A protein surface that mixes exposed hydrophobic side chains with charged and polar ones sets a binder two tasks: to cover the nonpolar part closely, and to avoid burying polar groups without partners. Such a site, formed mainly of helices and loops, lies on the target here, a glycosyltransferase subfamily 4-like N-terminal domain-containing protein from Chromatiales. The binder is a 125-residue nanobody. All structures and binding effects described below come from computation, and none has been measured.

Target sequence: MRKTDLAIGHINLAKSFDRTSESFVSLVEGLQEKGVAQHVLVRNATLAKKLDAMDDIAVGPVVRSAVMAYCLMPQLDIVHIHDMAAGQAGLLLALTRSIPFVLTHRGDFEGGTGALAQAIYRRASRIICCDDSEVSILRHLEPTLRIEIIPDIERSGAADAHLRVYQNSQRMPTAGSSGIQ

Starting nanobody: QVQLVESGGGSVQAGGSLRLSCAASGQTDSSSMLGWFRQAPGKEREGVAALFRFIGLIYYADSVKGRFTVSLDNAKNTVYLQMNSLKPEDTALYYCAAVNPGPDGSSGRPNKLYWGQGTQVTVSA

Computed backbone of the complex, before any changes:
């Protein structure tokens, strides 16, 4: 699959505009420079406005909940979940629309570590971390996770690393030779 | 095509209860989600509670967990929202919503999202 053929969705339900928002903007910019089709749903209005000023980024309405993000996300190749508040949207998209998702873990477990969190992590095609500091905690939550380390590096390299993860995260057909989805 | 009509809104004191109803008609057998959203003045619409029928999952917003219950009467095609222990911050226009997959359920087609007209809930201190 060529990089320019990929269409991805982003869901970021962070309430505040902070350093993680800047990293998110940098990733979107890097992917845009590589010709990736992107649809973005965010909670923070300042973040939405900043992204909407960028060329060739489809920015949806501001969303305050995972279920609204689920309702508004178009059919895409893969969805990138940027926080645990958005995790339920990834789970719903995977279970009801067969859209795979990847999840970036930033070390915040304030959404809990119960059955729902386990379901979200187990269903994600890949978990992206910036380093290995949370790997043992994540393995305790779900031993079978596929964890990818993408360090905080310059924009073009980060975009390339993410593209490799997206390409490797697409779901295999479920019925082998029968072709049943 | 799905049509949604809400009822049961009104005014109640904090700590009180209300039950909202949403009568659904049309191609409701295809709806993968039936649920409730709300919009307070000056705020974006937010999800409150939803039933994901084909996977058996029920969604609740953190702010309403333990206080609100969503349910479906399949015979009447009616979605209910039982709201207990109401707080002034629950004051909003409450909308029923349905999500249907695209025609034939094929990949690459957008979901169809249907809204009702809304019913007002006002909770006084």
């Amino acid at each position: 699959m060529r990089k320019t053929d990929l269409a991805i969705g982003h869901i970021n339900l962070a309430k505040s505009f902070d350093r993680t928002s800047e990293s998110f903007v940098s990733l979107v910019e890097g992917l845009q420079e590589k010709g990736v089709a992107q649809h973005v749903l965010v909670r923070n209005a300042t973040l939405a406005k900043k992204l909407d000023a960028m060329d060739d980024i489809a920015v949806g309405p501001v969303v305050r909940s995972a279920v609204m993000a689920y309702c508004l996300m178009p059919q895409l190749d893969i969805v990138h979940i940027h926080d645990m508040a958005a995790g339920q949207a990834g789970l719903l998209l995977a279970l009801t629309r067969s859209i795979p998702f990847v999840l970036t873990h930033r070390g915040d477990f304030e959404g809990g570590t119960g059955a729902l969190a386990q379901a979200i992590y187990r269903r994600a095609s890949r978990i992206i971390c910036c380093d290995d500091s949370e790997v043992s905690i994540l393995r305790h939550l779900e031993p079978t996770l596929r964890i990818e380390i993408i360090p905080d590096i310059e924009r073009s390299g980060a975009a390339d690393a993410h593209l490799r993860v997206y390409q490797n995260s697409q779901r295999m057909p479920t019925a082998g030779s029968s072709g049943i989805q | 095509q799905v049509q949604l009509v809400e009822s049961g809104g009104g005014s109640v004191q904090a700590g009180g209860s209300l039950r909202l109803s949403c009568a659904a008609s049309g191609q409701t057998d295809s709806s993968s989600m039936l649920g409730w959203f709300r919009q307070a003045p000056g705020k974006e619409r937010e999800g409150v509670a939803a039933l994901f029928r084909f996977i058996g999952l029920i969604y609740y917003a953190d702010s309403v967990k333990g206080r609100f219950t969503v349910s479906l009467d399949n015979a009447k095609n009616t979605v209910y929202l039982q709201m207990n222990s109401l707080k002034p911050e629950d004051t909003a226009l409450y909308y029923c919503a349905a999500v249907n997959p695209g025609p034939d359920g094929s990949s690459g087609r957008p979901n169809k999202l249907y809204w009702g007209q809304g019913t007002q809930v006002t909770v006084s201190a």

Residues are numbered sequentially along each chain, without an antibody numbering scheme. At the outset, the nanobody's framework residues F37, R45 and W115 lie against target M68. In CDR2, F52 meets target V67, Y70 and L92, I55 meets L95 and T96, and Y59 meets V67 and Q88. In CDR3, V99 and L113 cover target C71, while N111 rests on R97. Every edit is made in the nanobody, and each design is compared with the parent sequence, meaning the best one so far.

The first design, A50P/G108R, is predicted to diminish binding sharply. In the parent sequence, A50 of CDR2 grazes target V67 and G108 of CDR3 grazes target Q75; after the edits, no reliable bound arrangement emerges. Proline restricts the backbone and removes an amide hydrogen, which could disturb the support for nearby F52, but this design does not separate the two edits.

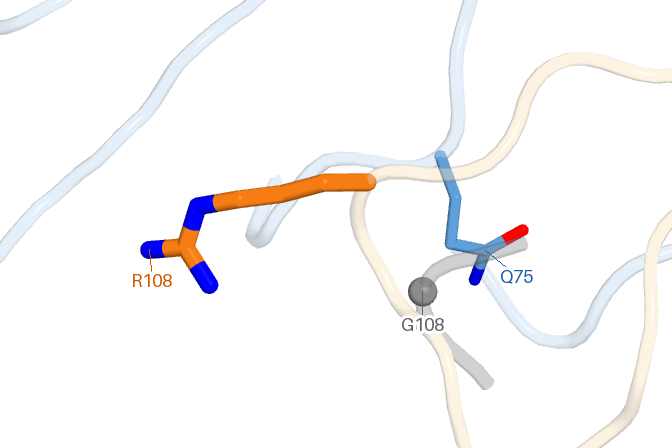
G108→R near target Q75, laid onto the parent's pose, with the old side chain in gray, the new one in orange and target residues in blue. The close-ups each come from a single predicted structure, whose polar contacts are dashed; only those that persist from model to model count as bonds in the text.

M33→Y/S107→I/G108→A is also predicted to diminish binding greatly. M33 of CDR1 lightly touches target V67 and C71, and the two CDR3 residues brush Q75. The edited nanobody cannot be placed with confidence. A rigid tyrosine ring may fit poorly where flexible methionine sits, although the added bulk in CDR3 could also be responsible.

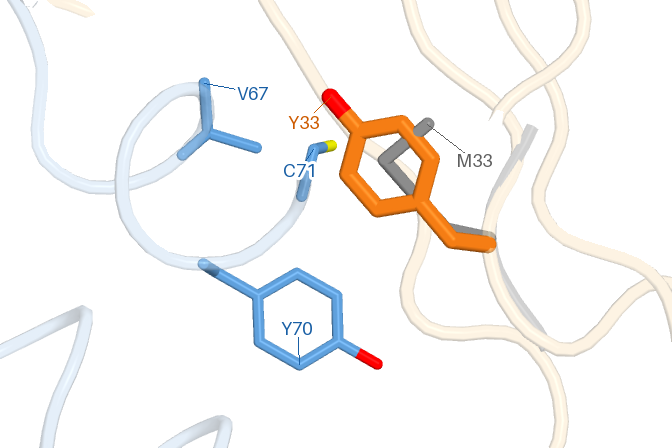
M33→Y, laid onto the parent's pose, with target V67, Y70 and C71.

L57→F/G108→R is predicted to boost binding, and both edits enter the parent sequence. L57 in CDR2 hardly reaches target L92, whereas phenylalanine packs against it, plausibly burying more nonpolar surface. R108 only skims Q75, as glycine does. Elsewhere, nanobody K43 is no longer close to the like charge of target R64, and Y59 loses its contact with Q88. Since this design accommodates R108, proline becomes the likelier cause of the first result.

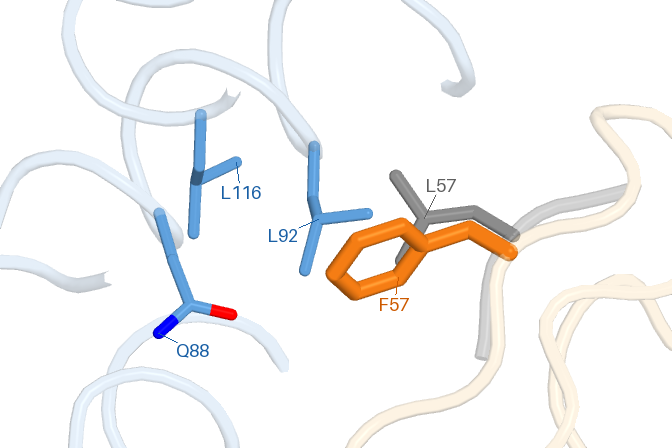
L57→F with target Q88, L92 and L116.

With N100→Y/P110→E, both in CDR3, binding is predicted to diminish steeply. Position 100 has no lasting target contact before or after. Position 110 trades slight contacts with target Q75 and R97 for slight ones with P74 and Q75, and nanobody F37 gains contact with C71. These changes do not explain the loss, which might instead arise from the loop's own shape.

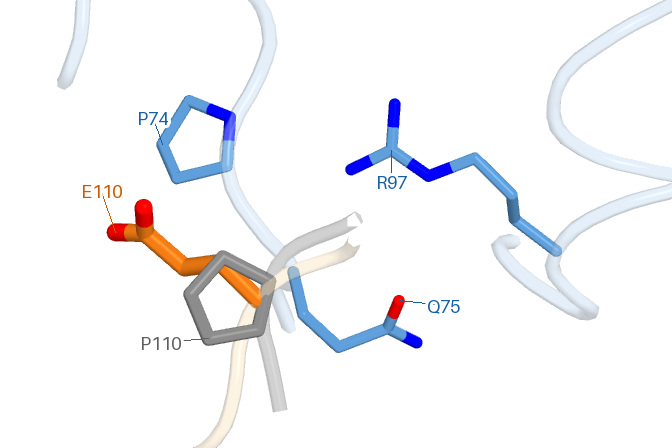
P110→E with target P74, Q75 and R97.

The pair I55→L/N111→D is predicted to diminish binding severely. In the parent sequence, I55 packs against target L95 and T96, and N111 both lies against R97 and hydrogen-bonds to it. The new design has no dependable pose. Aspartate might seem a natural partner for arginine, but a charge is costly to strip of water, and leucine branches differently from isoleucine. Either could spoil the fit.

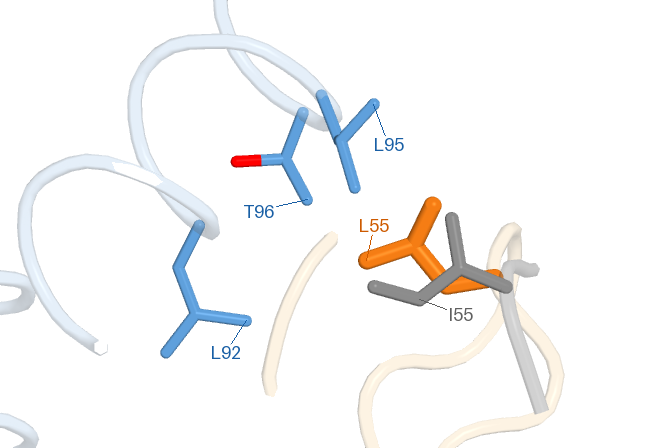
I55→L with target L92, L95 and T96.

For S107→K/L113→F, the edits are predicted to diminish binding by a wide margin. S107 has only glancing contacts with target Q75 and R97, while L113 sits on C71, and no credible complex is found once they are replaced. Lysine would bring a positive charge near R97, and phenylalanine may be too large for the space over C71.

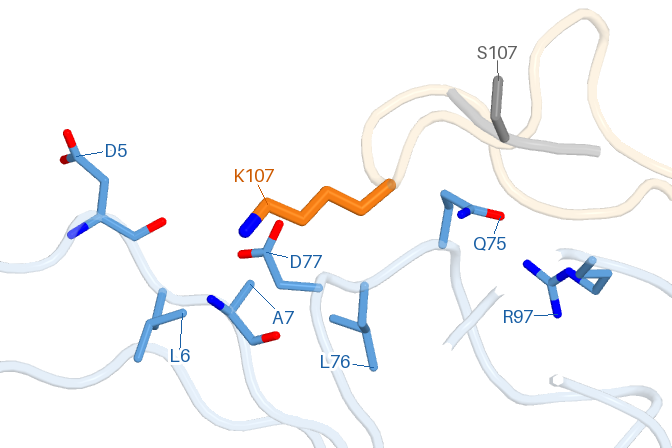
S107→K, laid onto the parent's pose, with target residues including Q75, D77 and R97.

S107→T alone is predicted to leave binding essentially unchanged, so the parent sequence keeps serine. Light contacts with target Q75 and R97 give way to equally light ones with T96 and R97. Threonine retains the hydroxyl, and its extra methyl group apparently finds little to cover here.

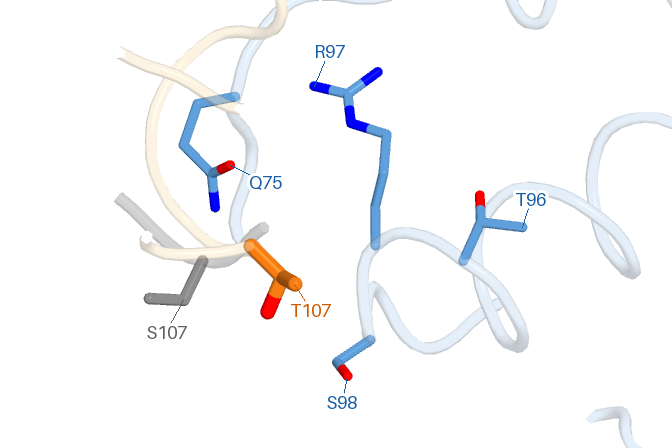
S107→T with target Q75, T96, R97 and S98.

The single edit F52→Y is predicted to diminish binding drastically. The parent's phenylalanine nestles among target V67, Y70 and L92, but with tyrosine the binding mode becomes uncertain. Because only one hydroxyl is added, the lesson is unusually specific: this largely nonpolar spot probably lacks either the room or a hydrogen-bond partner for it.

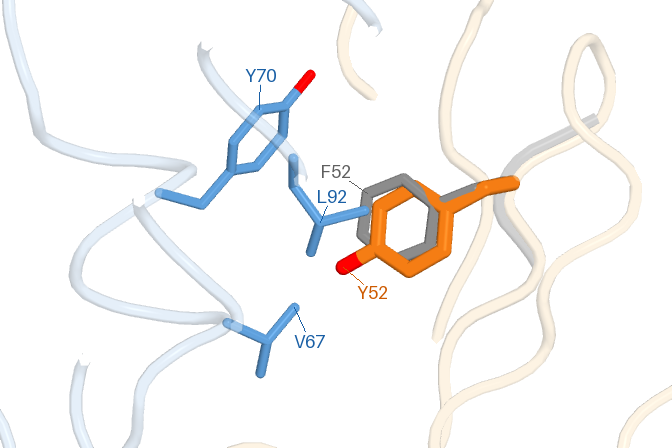
F52→Y, laid onto the parent's pose, with target V67, Y70 and L92.

In CDR1, S32→L is predicted to boost binding and is carried forward. Serine just touches target Y70, whereas leucine extends to T96 and R97 as well, though all three contacts are light. Nanobody F37 also gains packing against C71. The longer nonpolar side chain plausibly helps to close the edge of the interface.

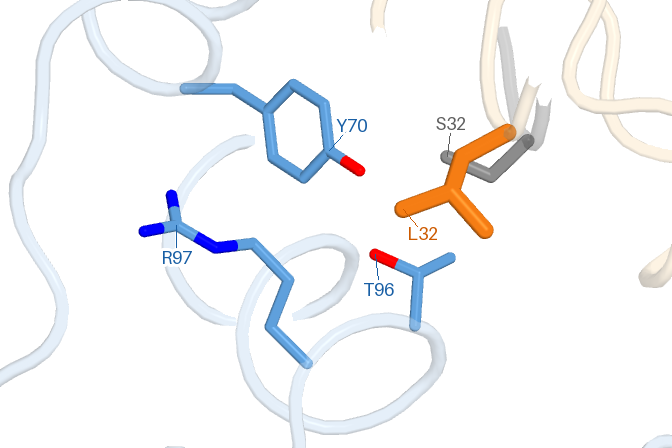
S32→L with target Y70, T96 and R97.

V99→T/L113→Y is predicted to diminish binding heavily. Both original CDR3 side chains pack against target C71, and their replacements yield no trustworthy pose. Each edit brings a hydroxyl to a hydrophobic contact, and tyrosine adds bulk too. Both designs with an aromatic ring at position 113 thus fare badly, although each carries a second edit.

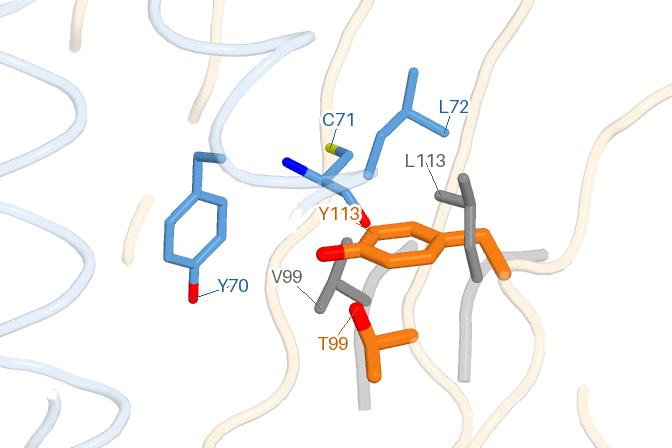
V99→T/L113→Y, laid onto the parent's pose, with target Y70, C71 and L72.

L32→A/P110→N is predicted to diminish binding. Alanine still grazes target Y70 and T96 but no longer reaches R97, and position 110 moves from the fringe of L72 and P74 to that of Q75. The nanobody shifts: F57 gains target Q88 and R108 gains R97, while framework G47 loses its backbone hydrogen bond to S65. The result fits a preference for leucine's length at 32, though losing proline may contribute.

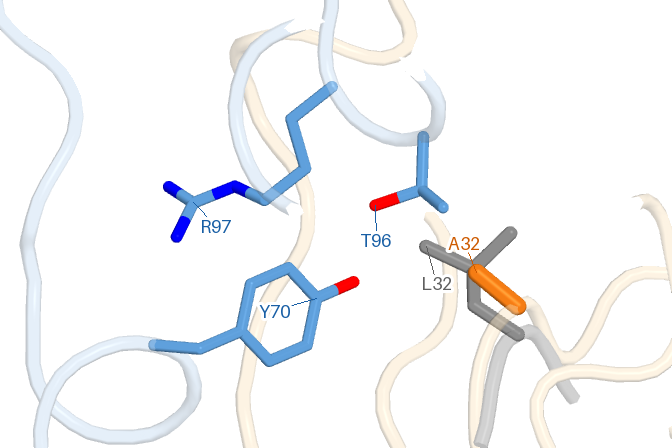
L32→A with target Y70, T96 and R97.

The combination F52→E/V99→L is predicted to diminish binding profoundly. It alters the residue packed among target V67, Y70 and L92 along with one packed on C71, and no convincing pose remains. Burying a carboxylate in place of a phenyl ring should be costly, in keeping with the tyrosine result, but leucine at 99 cannot be judged separately.

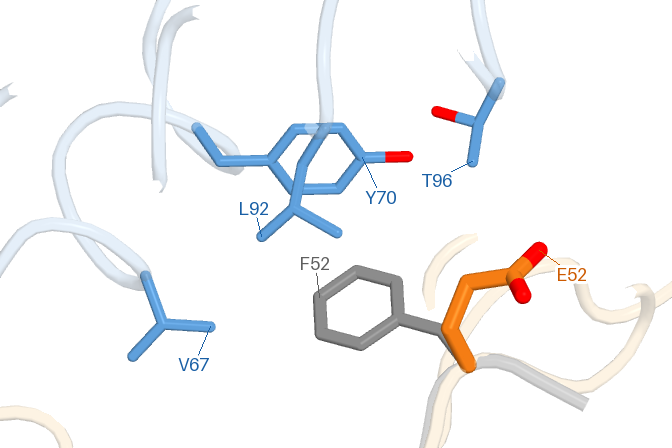
F52→E, laid onto the parent's pose, with target V67, Y70, L92 and T96.

Two CDR2 edits, I55→V/Y59→F, are predicted to diminish binding. Valine keeps the contacts with target L95 and T96, using one carbon fewer. Phenylalanine keeps V67 but loses Q88, a polar neighbor that may suit tyrosine's hydroxyl. In the framework, E44 loses target V62 and G47 loses its hydrogen bond to S65, so small trims may loosen the fit some distance away.

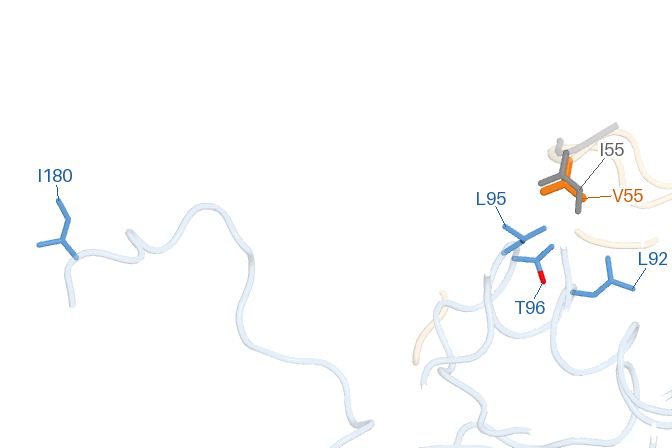
I55→V with target L92, L95, T96 and I180.

F54→G/R108→P is predicted to leave binding about where it is, and neither edit is retained. Position 54 in CDR2 makes no persistent target contact with either residue. R108 only brushes target P74, while proline packs against A7. Unless opposing effects cancel, neither original side chain contributes much at this stage.

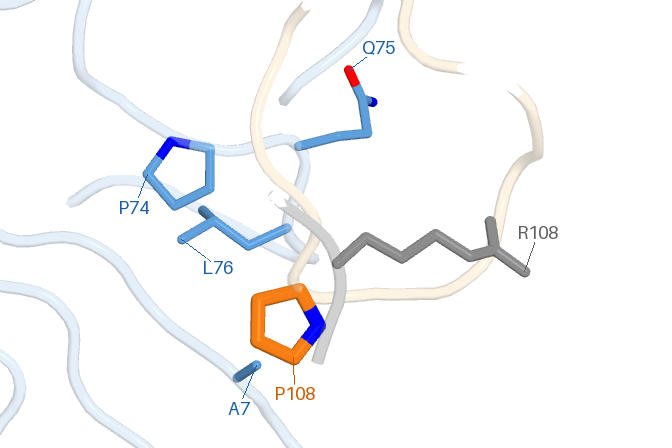
R108→P with target A7, P74, Q75 and L76, the parent laid onto the new pose.

S106→V/N111→V is predicted to boost binding, and this CDR3 pair joins the parent sequence. Position 106 gives up a faint contact with target Q75. V111 loses asparagine's hydrogen bond to R97 but continues to pack against that residue, so the bond appears dispensable. Arginine has a hydrocarbon stem that valine can cover without burying a polar group, which may also bear on the earlier aspartate design. The valine at 106 could share the credit by shaping the loop.

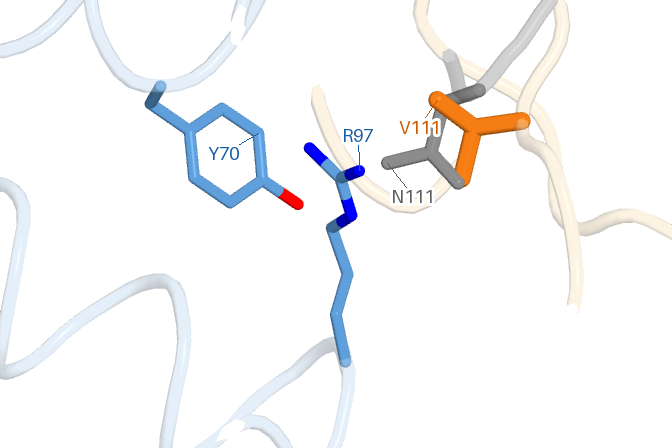
N111→V with target Y70 and R97.

F52→I/Y59→I/P110→N is predicted to diminish binding very substantially. In the parent sequence, both aromatic rings press on target V67, with F52 also meeting Y70 and L92 and Y59 meeting Q88; P110 merely skims Q75. The modelled complex is no longer reliable. Isoleucine preserves nonpolar character but not a broad, flat face, which suggests that shape matters, although the three edits are not separated.

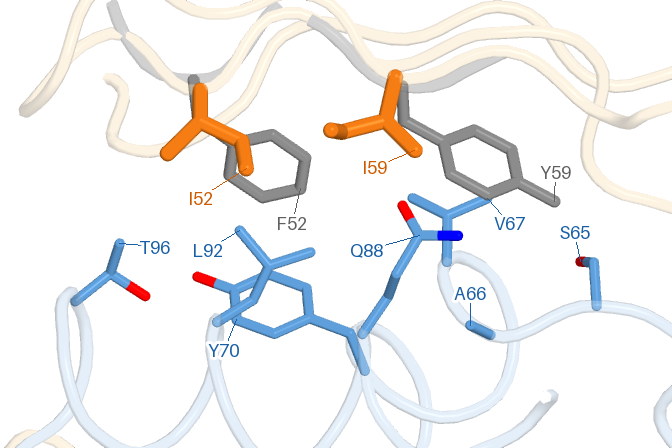
F52→I/Y59→I, laid onto the parent's pose, with target residues including V67, Y70, Q88 and L92.

Within CDR3, D104→P/S107→T/R109→G is predicted to boost binding, and all three edits are kept. Position 104 stays clear of the target, while T107 comes into light contact with target Q75 and L76. Where R109 only grazes Q75, G109 forms a backbone-to-backbone hydrogen bond with it. Nanobody R108 now makes a salt bridge with target D5 and packs on A7, and M33 packs on Y70, although F57 loses contact with L116. Glycine's freedom and proline's rigidity may together reshape the loop. Threonine alone makes no difference in an earlier parent, which points tentatively to the other two edits.

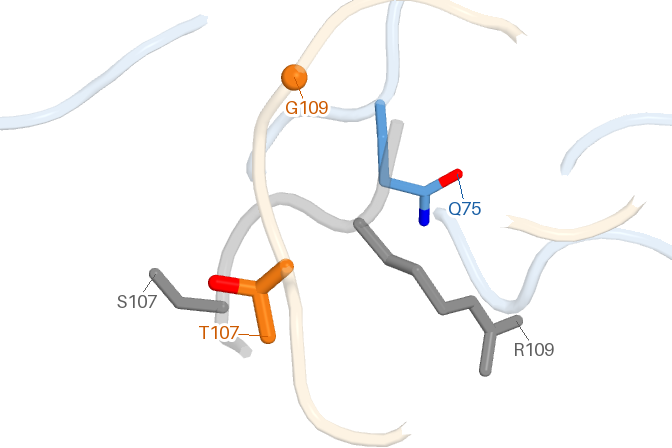
R109→G/S107→T with target Q75, the parent laid onto the new pose.

This design is the best overall. It carries S32→L/L57→F/D104→P/S106→V/S107→T/G108→R/R109→G/N111→V, has a confidently modelled interface, and is predicted to bind far better than the starting nanobody.

Final nanobody: QVQLVESGGGSVQAGGSLRLSCAASGQTDSSLMLGWFRQAPGKEREGVAALFRFIGFIYYADSVKGRFTVSLDNAKNTVYLQMNSLKPEDTALYYCAAVNPGPPGVTRGPVKLYWGQGTQVTVSA

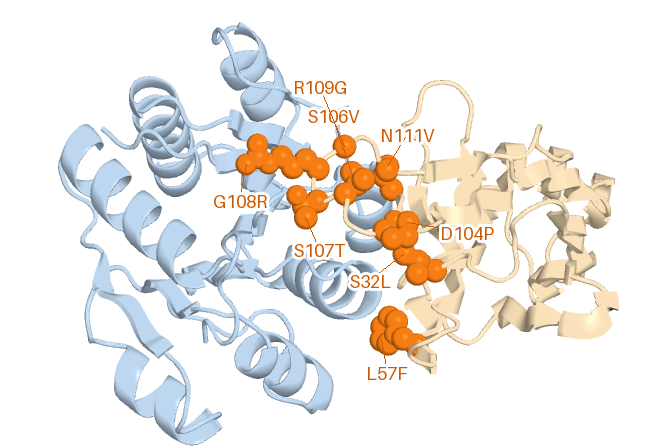
The whole final complex, with the target in pale blue, the nanobody in pale orange and side chains that differ from the start as orange spheres.

The predictions favor a binder that covers the target's hydrophobic helices with closely fitted side chains. Nanobody F52 should remain phenylalanine against target V67, Y70 and L92, supported by F57 on L92, Y59 on V67 and I55 on L95 and T96. Framework F37, R45 and W115 cover target M68, though they are never varied here. Aliphatic V99 and L113 suit target C71, M33 lies on Y70, and nonpolar L32 and V111 suit R97. At the polar edge, the favored CDR3 pairs the backbone of G109 with target Q75 and lets R108 form salt bridges with D5 and D77.

The clearest thing to avoid is a hydroxyl on the ring at position 52. Designs with combined edits also caution against charge at 52 or 111, aromatic bulk at 33 or 113, polarity at 99, proline at 50, and replacing I55, Y59 or P110.